# Side-chain swaps in a minibinder against a DUF749 protein

The target is a DUF749 domain-containing protein from Methanomassiliicoccales.

Target sequence: MDQAHLVGVYTQEEMPEELEGFVRYQVARDGHQMKAGERIAVLNVTGTSSYVPVFLGDVKDFDDLEHRLSQHGVQADQVSMVSLRRVLQEMGHS

Starting binder sequence: SLPSEDLLGEPRIEPRPDGRVYLIVNLEDEEGVVAQKEIPMTGKSMSEVVEEVLDFYRNYLSPLDLLIVRFLARIKYRKYERYRRRQ

This is the structural model for those sequences.
Amino acid sequence: MDQAHLVGVYTQEEMPEELEGFVRYQVARDGHQMKAGERIAVLNVTGTSSYVPVFLGDVKDFDDLEHRLSQHGVQADQVSMVSLRRVLQEMGHS
Amino acid sequence: SLPSEDLLGEPRIEPRPDGRVYLIVNLEDEEGVVAQKEIPMTGKSMSEVVEEVLDFYRNYLSPLDLLIVRFLARIKYRKYERYRRRQ
Repeated sequence: MDQAHLVGVYTQEEMPEELEGFVRYQVARDGHQMKAGERIAVLNVTGTSSYVPVFLGDVKDFDDLEHRLSQHGVQADQVSMVSLRRVLQEMGHS
Repeated sequence: SLPSEDLLGEPRIEPRPDGRVYLIVNLEDEEGVVAQKEIPMTGKSMSEVVEEVLDFYRNYLSPLDLLIVRFLARIKYRKYERYRRRQ
């Protein structure tokens, strides 16, 4: 079973250099309009160089989160519980 | 704090020789599995399965963890629906 885990939650300005290219590519591919101060949850499929951005401005609940993950080939039940909790907390749940 | 990510084991789908498909849910602590429930999904709606999962965890998990477990149960039920359709 592949596991995915949260790398971090960043604004555009906070984004680590090594992630900028992956996130920029995904923004362009999806036609996403970045909002001022928008936070992006970046996940990694463990043991790979694949990253999945989740634009937290577009996600209002778990159903949205699940949908966004599935669009990148990630099933929400493949994400570590620690990561899911952290992402939901960043969305406003705690 | 008692509610933590360490208390919730990963749910799993288990087809059995009786012809039914079960959702196995666990309550885990640092020493291992403390309690387990085997919930038959066959013949039940998603709502029924999810409620049984929530009933199992209700007295142990935080509201956030109960929310997580609700949605994970829904995901597992949809995987069971895909499995059933292939049969």

Every structure and change in binding described here is a computed prediction rather than a measurement.

## Arg74→Glu

The predicted effect of Arg74→Glu on binding is unfavorable. In the parent, the best design so far, Arg74 on the binder's second helix forms a salt bridge with the target's Asp63. Glutamate finds no lasting partner, plausibly because the swap replaces an attraction with two like charges. The binder's Ile75 newly meets the target's Phe62, but arginine stays.

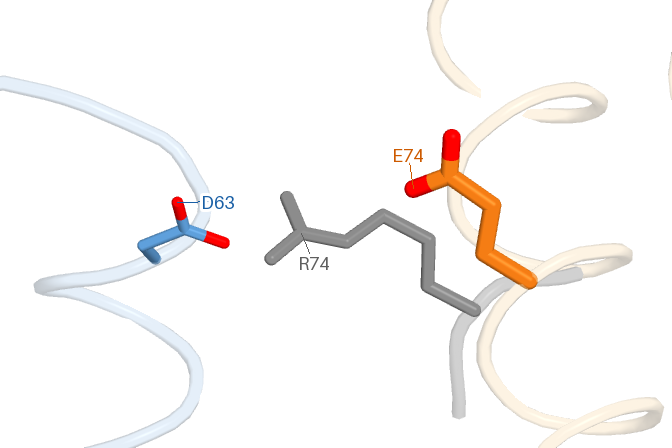
Arg74→Glu beside the target's Asp63, with the old side chain gray, the new one orange and target residues blue. Only one of the repeated predictions is pictured each time, with dashes for its possible hydrogen bonds; the discussion ignores those that don't recur across predictions.

## Gly9→Pro

If Gly9→Pro is introduced, binding is expected to weaken. Gly9, in the binder's first strand, has no consistent hold on the target, and the proline variant cannot be placed reliably. Contacts do not explain the loss, though proline's rigid ring and missing backbone NH may disturb the strand.

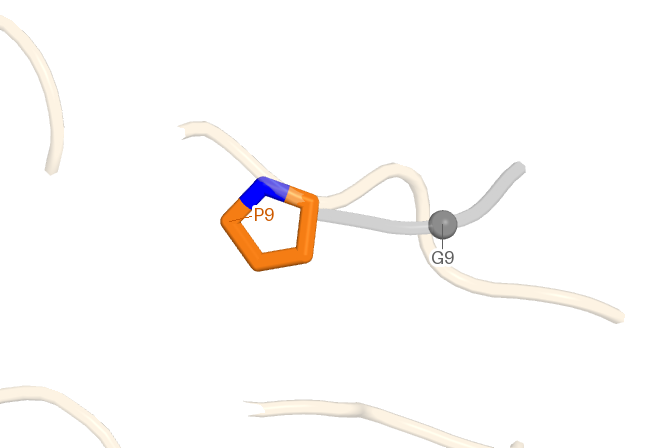
Gly9→Pro, with no target residue near enough to be drawn.

## Leu8→Val

For Leu8→Val, the computed result is a large gain over the parent. Both side chains rest against the target's Met81 from the first strand. The differences lie on the second helix, where Asp65 now also reaches Met81 and Leu72 meets the target's Leu84. Valine, shorter and well suited to strands, may let the helix settle more closely. This variant becomes the parent.

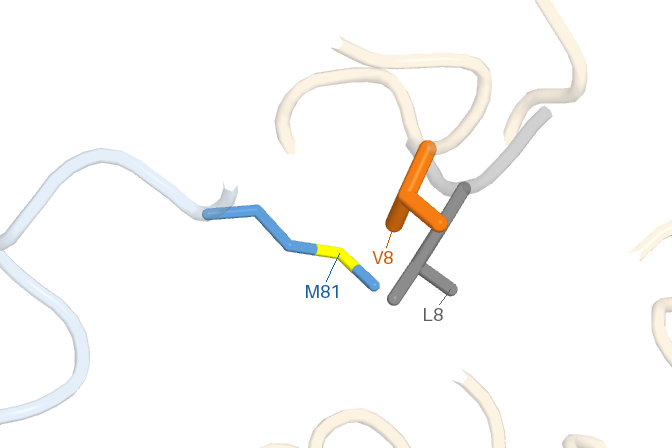
Leu8→Val next to the target's Met81.

## Val69→Ala

With Val69→Ala, the binder is predicted to hold the target far more loosely. Val69, on the second helix, lies against the target's Met81, while the alanine variant has no dependable modelled position. A lone methyl group probably covers too little of the methionine. Valine is retained.

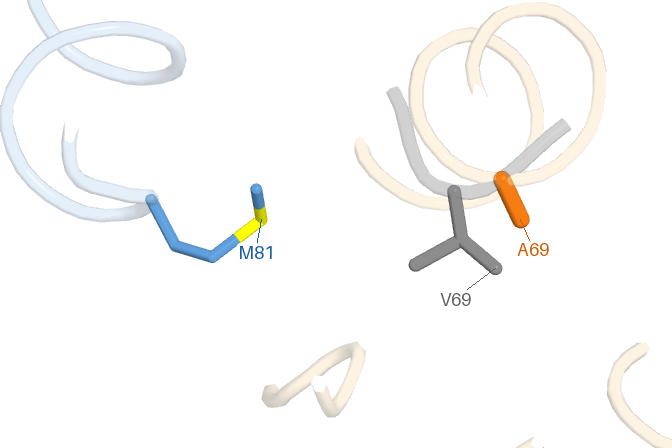
Val69→Ala next to the target's Met81.

## Asp65→Tyr and Val69→Tyr

Following Asp65→Tyr and Val69→Tyr, the modelled complex is much less stable. Both original residues touch the target's Met81, and Asp65 also forms a salt bridge with its Arg85. How the variant sits on the target is uncertain. Lost charge pairing or crowding by the rings could be responsible, and the two swaps cannot be judged separately.

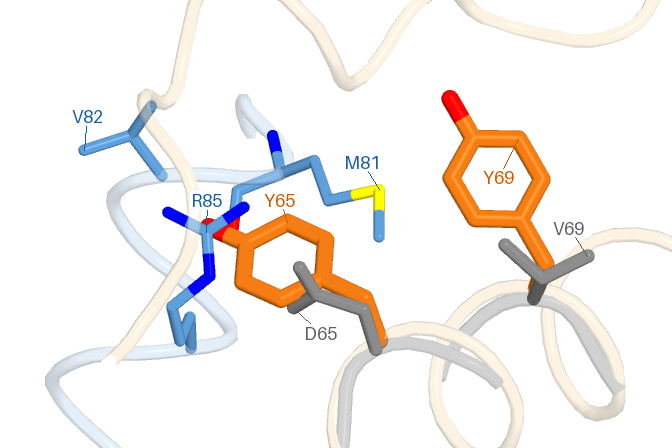
Asp65→Tyr and Val69→Tyr laid onto the parent's pose, with the target's Met81, Val82 and Arg85.

## Arg74→Thr

Arg74→Thr has a strongly unfavorable predicted effect. In the current parent, Arg74 only grazes the target's Asp63, and threonine makes no persistent contact. The binder's Glu5 gains the target's Met81, Val82 and Arg85, while its Lys76 loses packing against Asp77. So faint an original contact hardly explains the loss; arginine may also contribute through longer-range attraction or by favoring the helix.

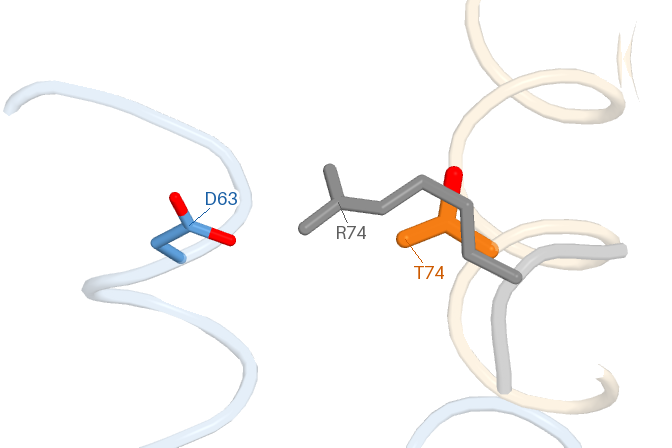
Arg74→Thr near the target's Asp63.

## Leu72→Val and Ile75→Val

If Leu72→Val and Ile75→Val are made together, binding is expected to weaken sharply. Leu72 lies against the target's Asp77 and Leu84, which valine merely brushes. Further along the helix, Val75 keeps Ile75's contact with Asp77 but loses Glu66. The binder's Phe71 gains the target's Glu66 and Ala76, and Lys79 gains Gln75, yet the shortened pair apparently leaves the interface underfilled.

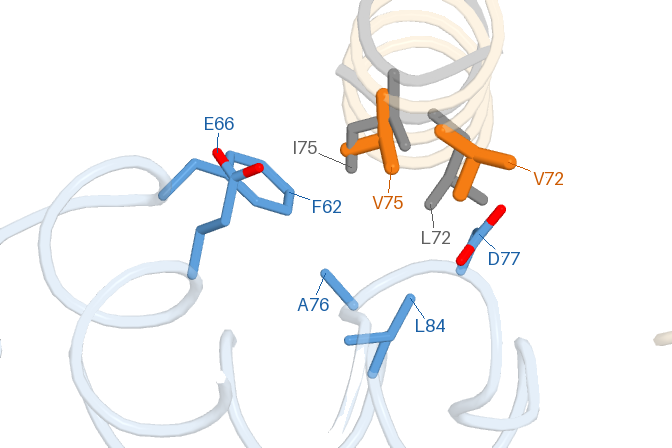
Leu72→Val and Ile75→Val with the target's Phe62, Glu66, Ala76, Asp77 and Leu84.

## Arg74→Leu

For Arg74→Leu, the prediction is a large loss relative to the parent. The marginal contact with the target's Asp63 disappears, and the binder's Asp6 picks up the target's Val82. Leucine is comfortable in helices, so helix preference alone is an unlikely explanation for arginine's advantage. Positive charge near an acidic patch fits better.

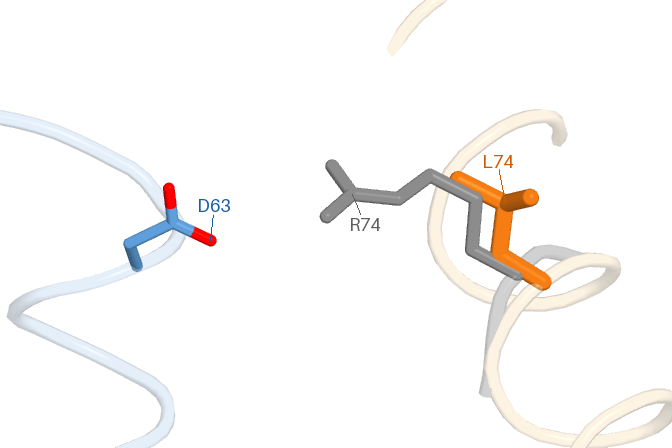
Arg74→Leu near the target's Asp63.

## Arg74→Asn

Carrying Arg74→Asn, the binder is expected to bind more loosely. Asparagine does not engage the target's Asp63, and the binder's Lys76 again loses packing against Asp77. The penalty is milder than with threonine or leucine, but polarity apparently cannot replace arginine's reach and charge. The parent is unchanged.

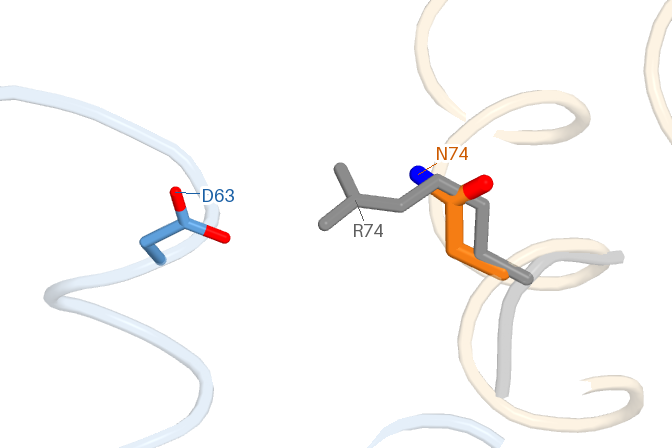
Arg74→Asn near the target's Asp63.

## Leu72→Phe and Lys79→Ile

After Leu72→Phe and Lys79→Ile, the computed stability of the complex falls steeply. In the parent, Leu72 fits against the target's Asp77 and Leu84, while Lys79 makes a hydrogen bond to its Gln75 and a salt bridge with Asp77. The variant yields no trustworthy arrangement. Isoleucine can form neither polar bond and phenylalanine may be too bulky, so either swap could be at fault.

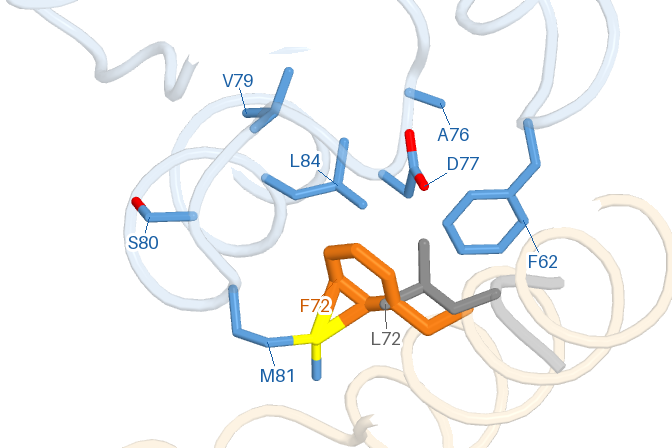
Leu72→Phe with the target's Phe62, Ala76, Asp77, Val79, Ser80, Met81 and Leu84.

## Phe71→Leu and Leu72→Tyr

Together, Phe71→Leu and Leu72→Tyr are predicted to be strongly unfavorable. Leu71 still touches the target's Phe62. Tyr72 keeps Asp77 and Leu84 and adds a hydrogen bond to the backbone of the target's Val79. The binder's Glu5 gains Val82 and a salt bridge with Arg85, while Lys76 loses packing against Asp77. These contacts do not account for the loss, although accommodating the tyrosine ring may carry a cost.

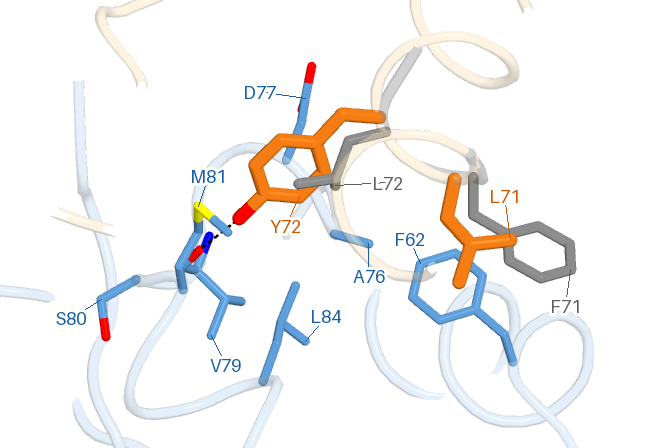
Phe71→Leu and Leu72→Tyr with the target's Phe62, Ala76, Asp77, Val79, Ser80, Met81 and Leu84.

## Ile68→Val

If Ile68→Val is introduced, modelled binding weakens. From the second helix, Ile68 spans the target's Met81, Leu84, Arg85 and Leu88. Valine, one carbon smaller, no longer reaches Leu88, which probably matters on this largely nonpolar surface. The binder's Leu67 takes up Leu88 and Glu5 gains Met81 and Val82, but Lys76 loses packing against Asp77. Isoleucine stays.

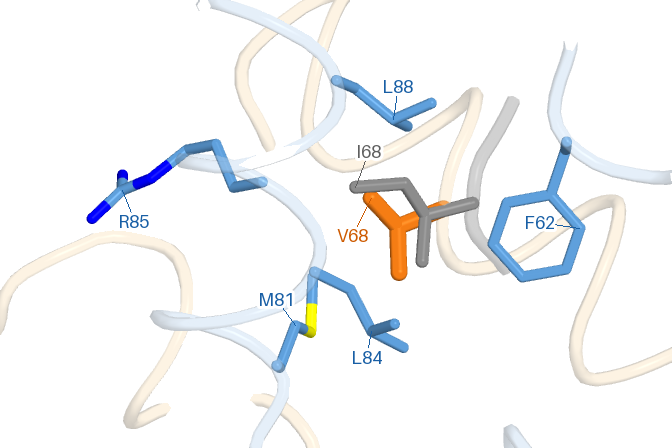
Ile68→Val with the target's Phe62, Met81, Leu84, Arg85 and Leu88.

## Pro11→Ser and Phe71→Asn

For Pro11→Ser with Phe71→Asn, the computed result is a gain over the parent. Position 11, in the first strand, stays clear of the target, and Asn71 touches the target's Phe62 as phenylalanine did. The binder's Glu10 comes near the like-charged Asp2 of the target, and Ile68 loses Met81, so the contacts offer no explanation. Serine might relax the strand, or asparagine might suit a partly exposed site, but neither is tested alone. Both swaps enter the new parent.

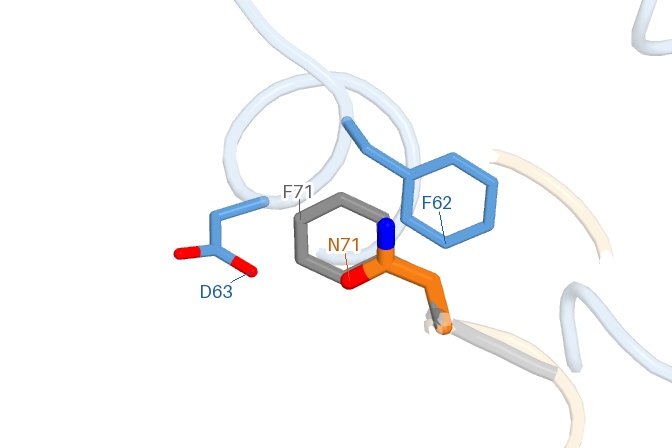
Phe71→Asn with the target's Phe62 and Asp63.

## Leu72→Ile

With Leu72→Ile, the binder is predicted to bind about as before. Leucine now touches the target's Ala76, Asp77 and Leu84, whereas isoleucine keeps only Asp77. A shorter contact list therefore need not mean weaker predicted binding, and preserving aliphatic volume may be enough here. Leucine remains in the parent.

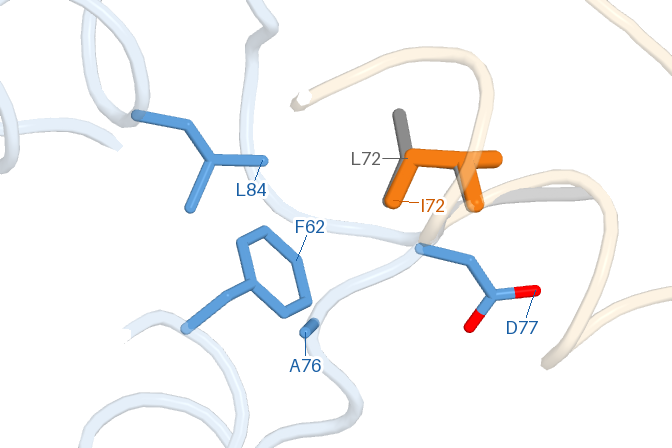
Leu72→Ile with the target's Phe62, Ala76, Asp77 and Leu84.

## Ile75→Asn

Following Ile75→Asn, the complex is predicted to be far less stable. Isoleucine lies against the target's Glu66 and Asp77. Asparagine trades this for a hydrogen bond to Glu66, and the neighboring Lys76 loses packing against Asp77. Although both partners are acidic, the site seems to reward nonpolar bulk, perhaps because an amide must shed water to enter it.

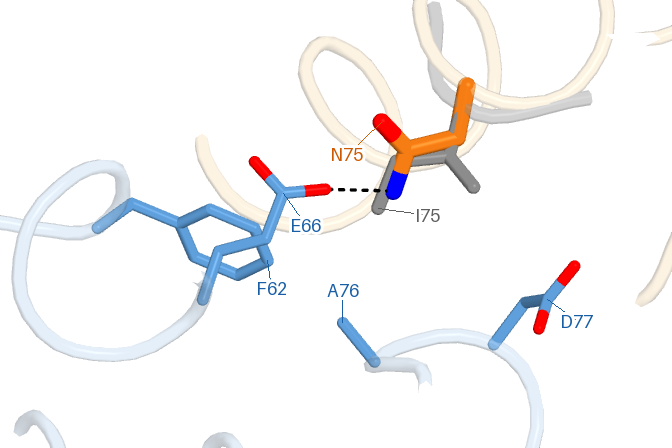
Ile75→Asn with the target's Phe62, Glu66, Ala76 and Asp77.

## Glu10→Asp and Asn71→Asp

The computed effect of Glu10→Asp with Asn71→Asp is strongly unfavorable. Shortening residue 10 ends its close approach to the target's Asp2, and Asp71 still touches Phe62. The binder's Ile75 gains Phe62, while Leu64 loses the target's Leu88. A new negative charge near the target's acidic Asp63 and Glu66 is a plausible cause, though the paired swaps leave this unproven.

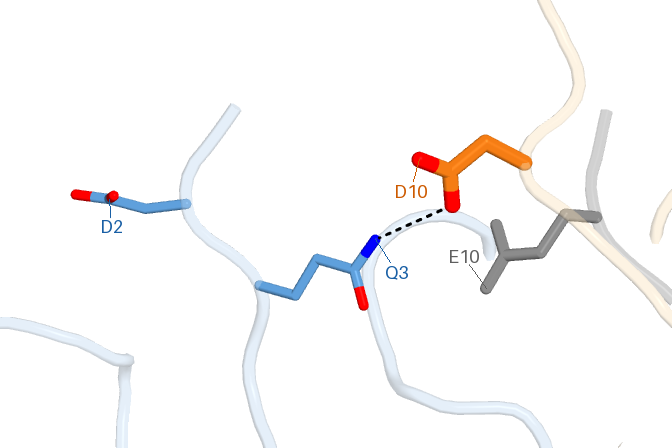
Glu10→Asp with the target's Asp2 and Gln3.

## Leu64→Phe

If Leu64→Phe is introduced, binding is expected to stay about the same. Near the start of the second helix, Leu64 meets the target's Leu88, Gln89 and His93. Phenylalanine exchanges His93 for Arg85, and the binder's Ile75 gains Phe62. This edge of the interface appears to have room for either hydrophobic side chain, and the parent keeps leucine.

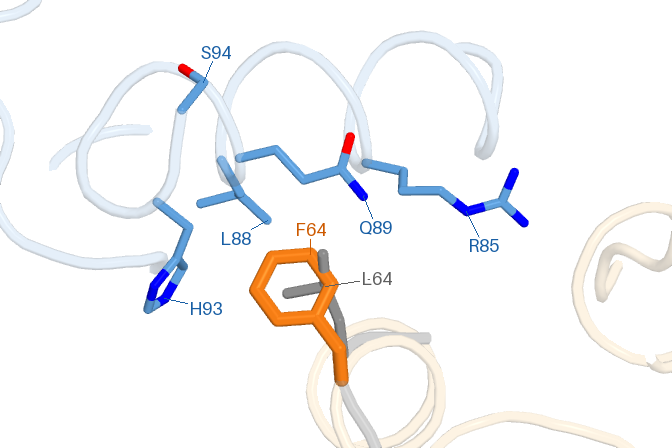
Leu64→Phe with the target's Arg85, Leu88, Gln89, His93 and Ser94.

## The resulting design

The best design carries Leu8→Val, Pro11→Ser and Phe71→Asn. It has a confidently modelled interface and far better predicted binding than the starting binder.

Final binder sequence: SLPSEDLVGESRIEPRPDGRVYLIVNLEDEEGVVAQKEIPMTGKSMSEVVEEVLDFYRNYLSPLDLLIVRNLARIKYRKYERYRRRQ

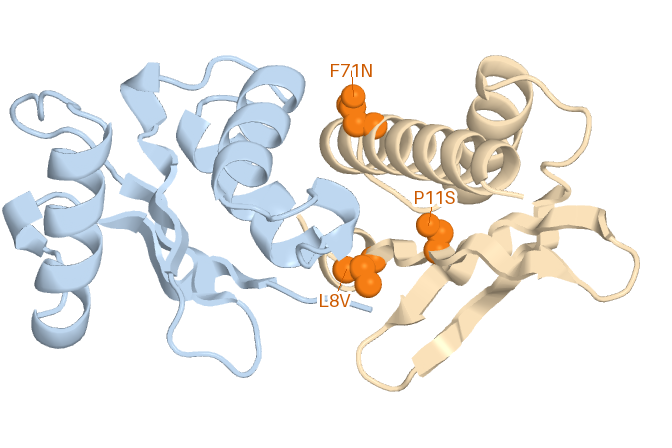
The final complex, with the target pale blue, the binder pale orange and side chains that differ from the start shown as orange spheres.

## What the target wants from a binder

The predictions favor a helix that lays medium-sized aliphatic side chains along the target. Binder Ile68 covers Leu84, Arg85 and Leu88; Leu72 meets Ala76, Asp77 and Leu84; and Ile75 lies against Glu66 and Asp77. Val69 and the strand's Val8 cover the target's Met81. Position 72 tolerates isoleucine, and position 64 accepts leucine or phenylalanine. Position 71 needs no aromatic ring against the target's Phe62, at least when asparagine there accompanies Ser11.

Around this core, the models favor complementary charges. Binder Asp65 pairs with the target's Arg85, Lys76 and Lys79 with Asp77, and Arg78 with Glu66, although none of these is tested by a single swap. Arg74 outperforms every replacement tried, despite little direct contact in the later designs.

The predictions argue against shrinking residues 68 or 69, making residue 75 polar, removing the positive charge at 74 and placing proline at 9. Aromatic rings at 65, 69 or 72, valines at 72 and 75, and aspartate at 71 also warrant caution, though they appear only in paired swaps.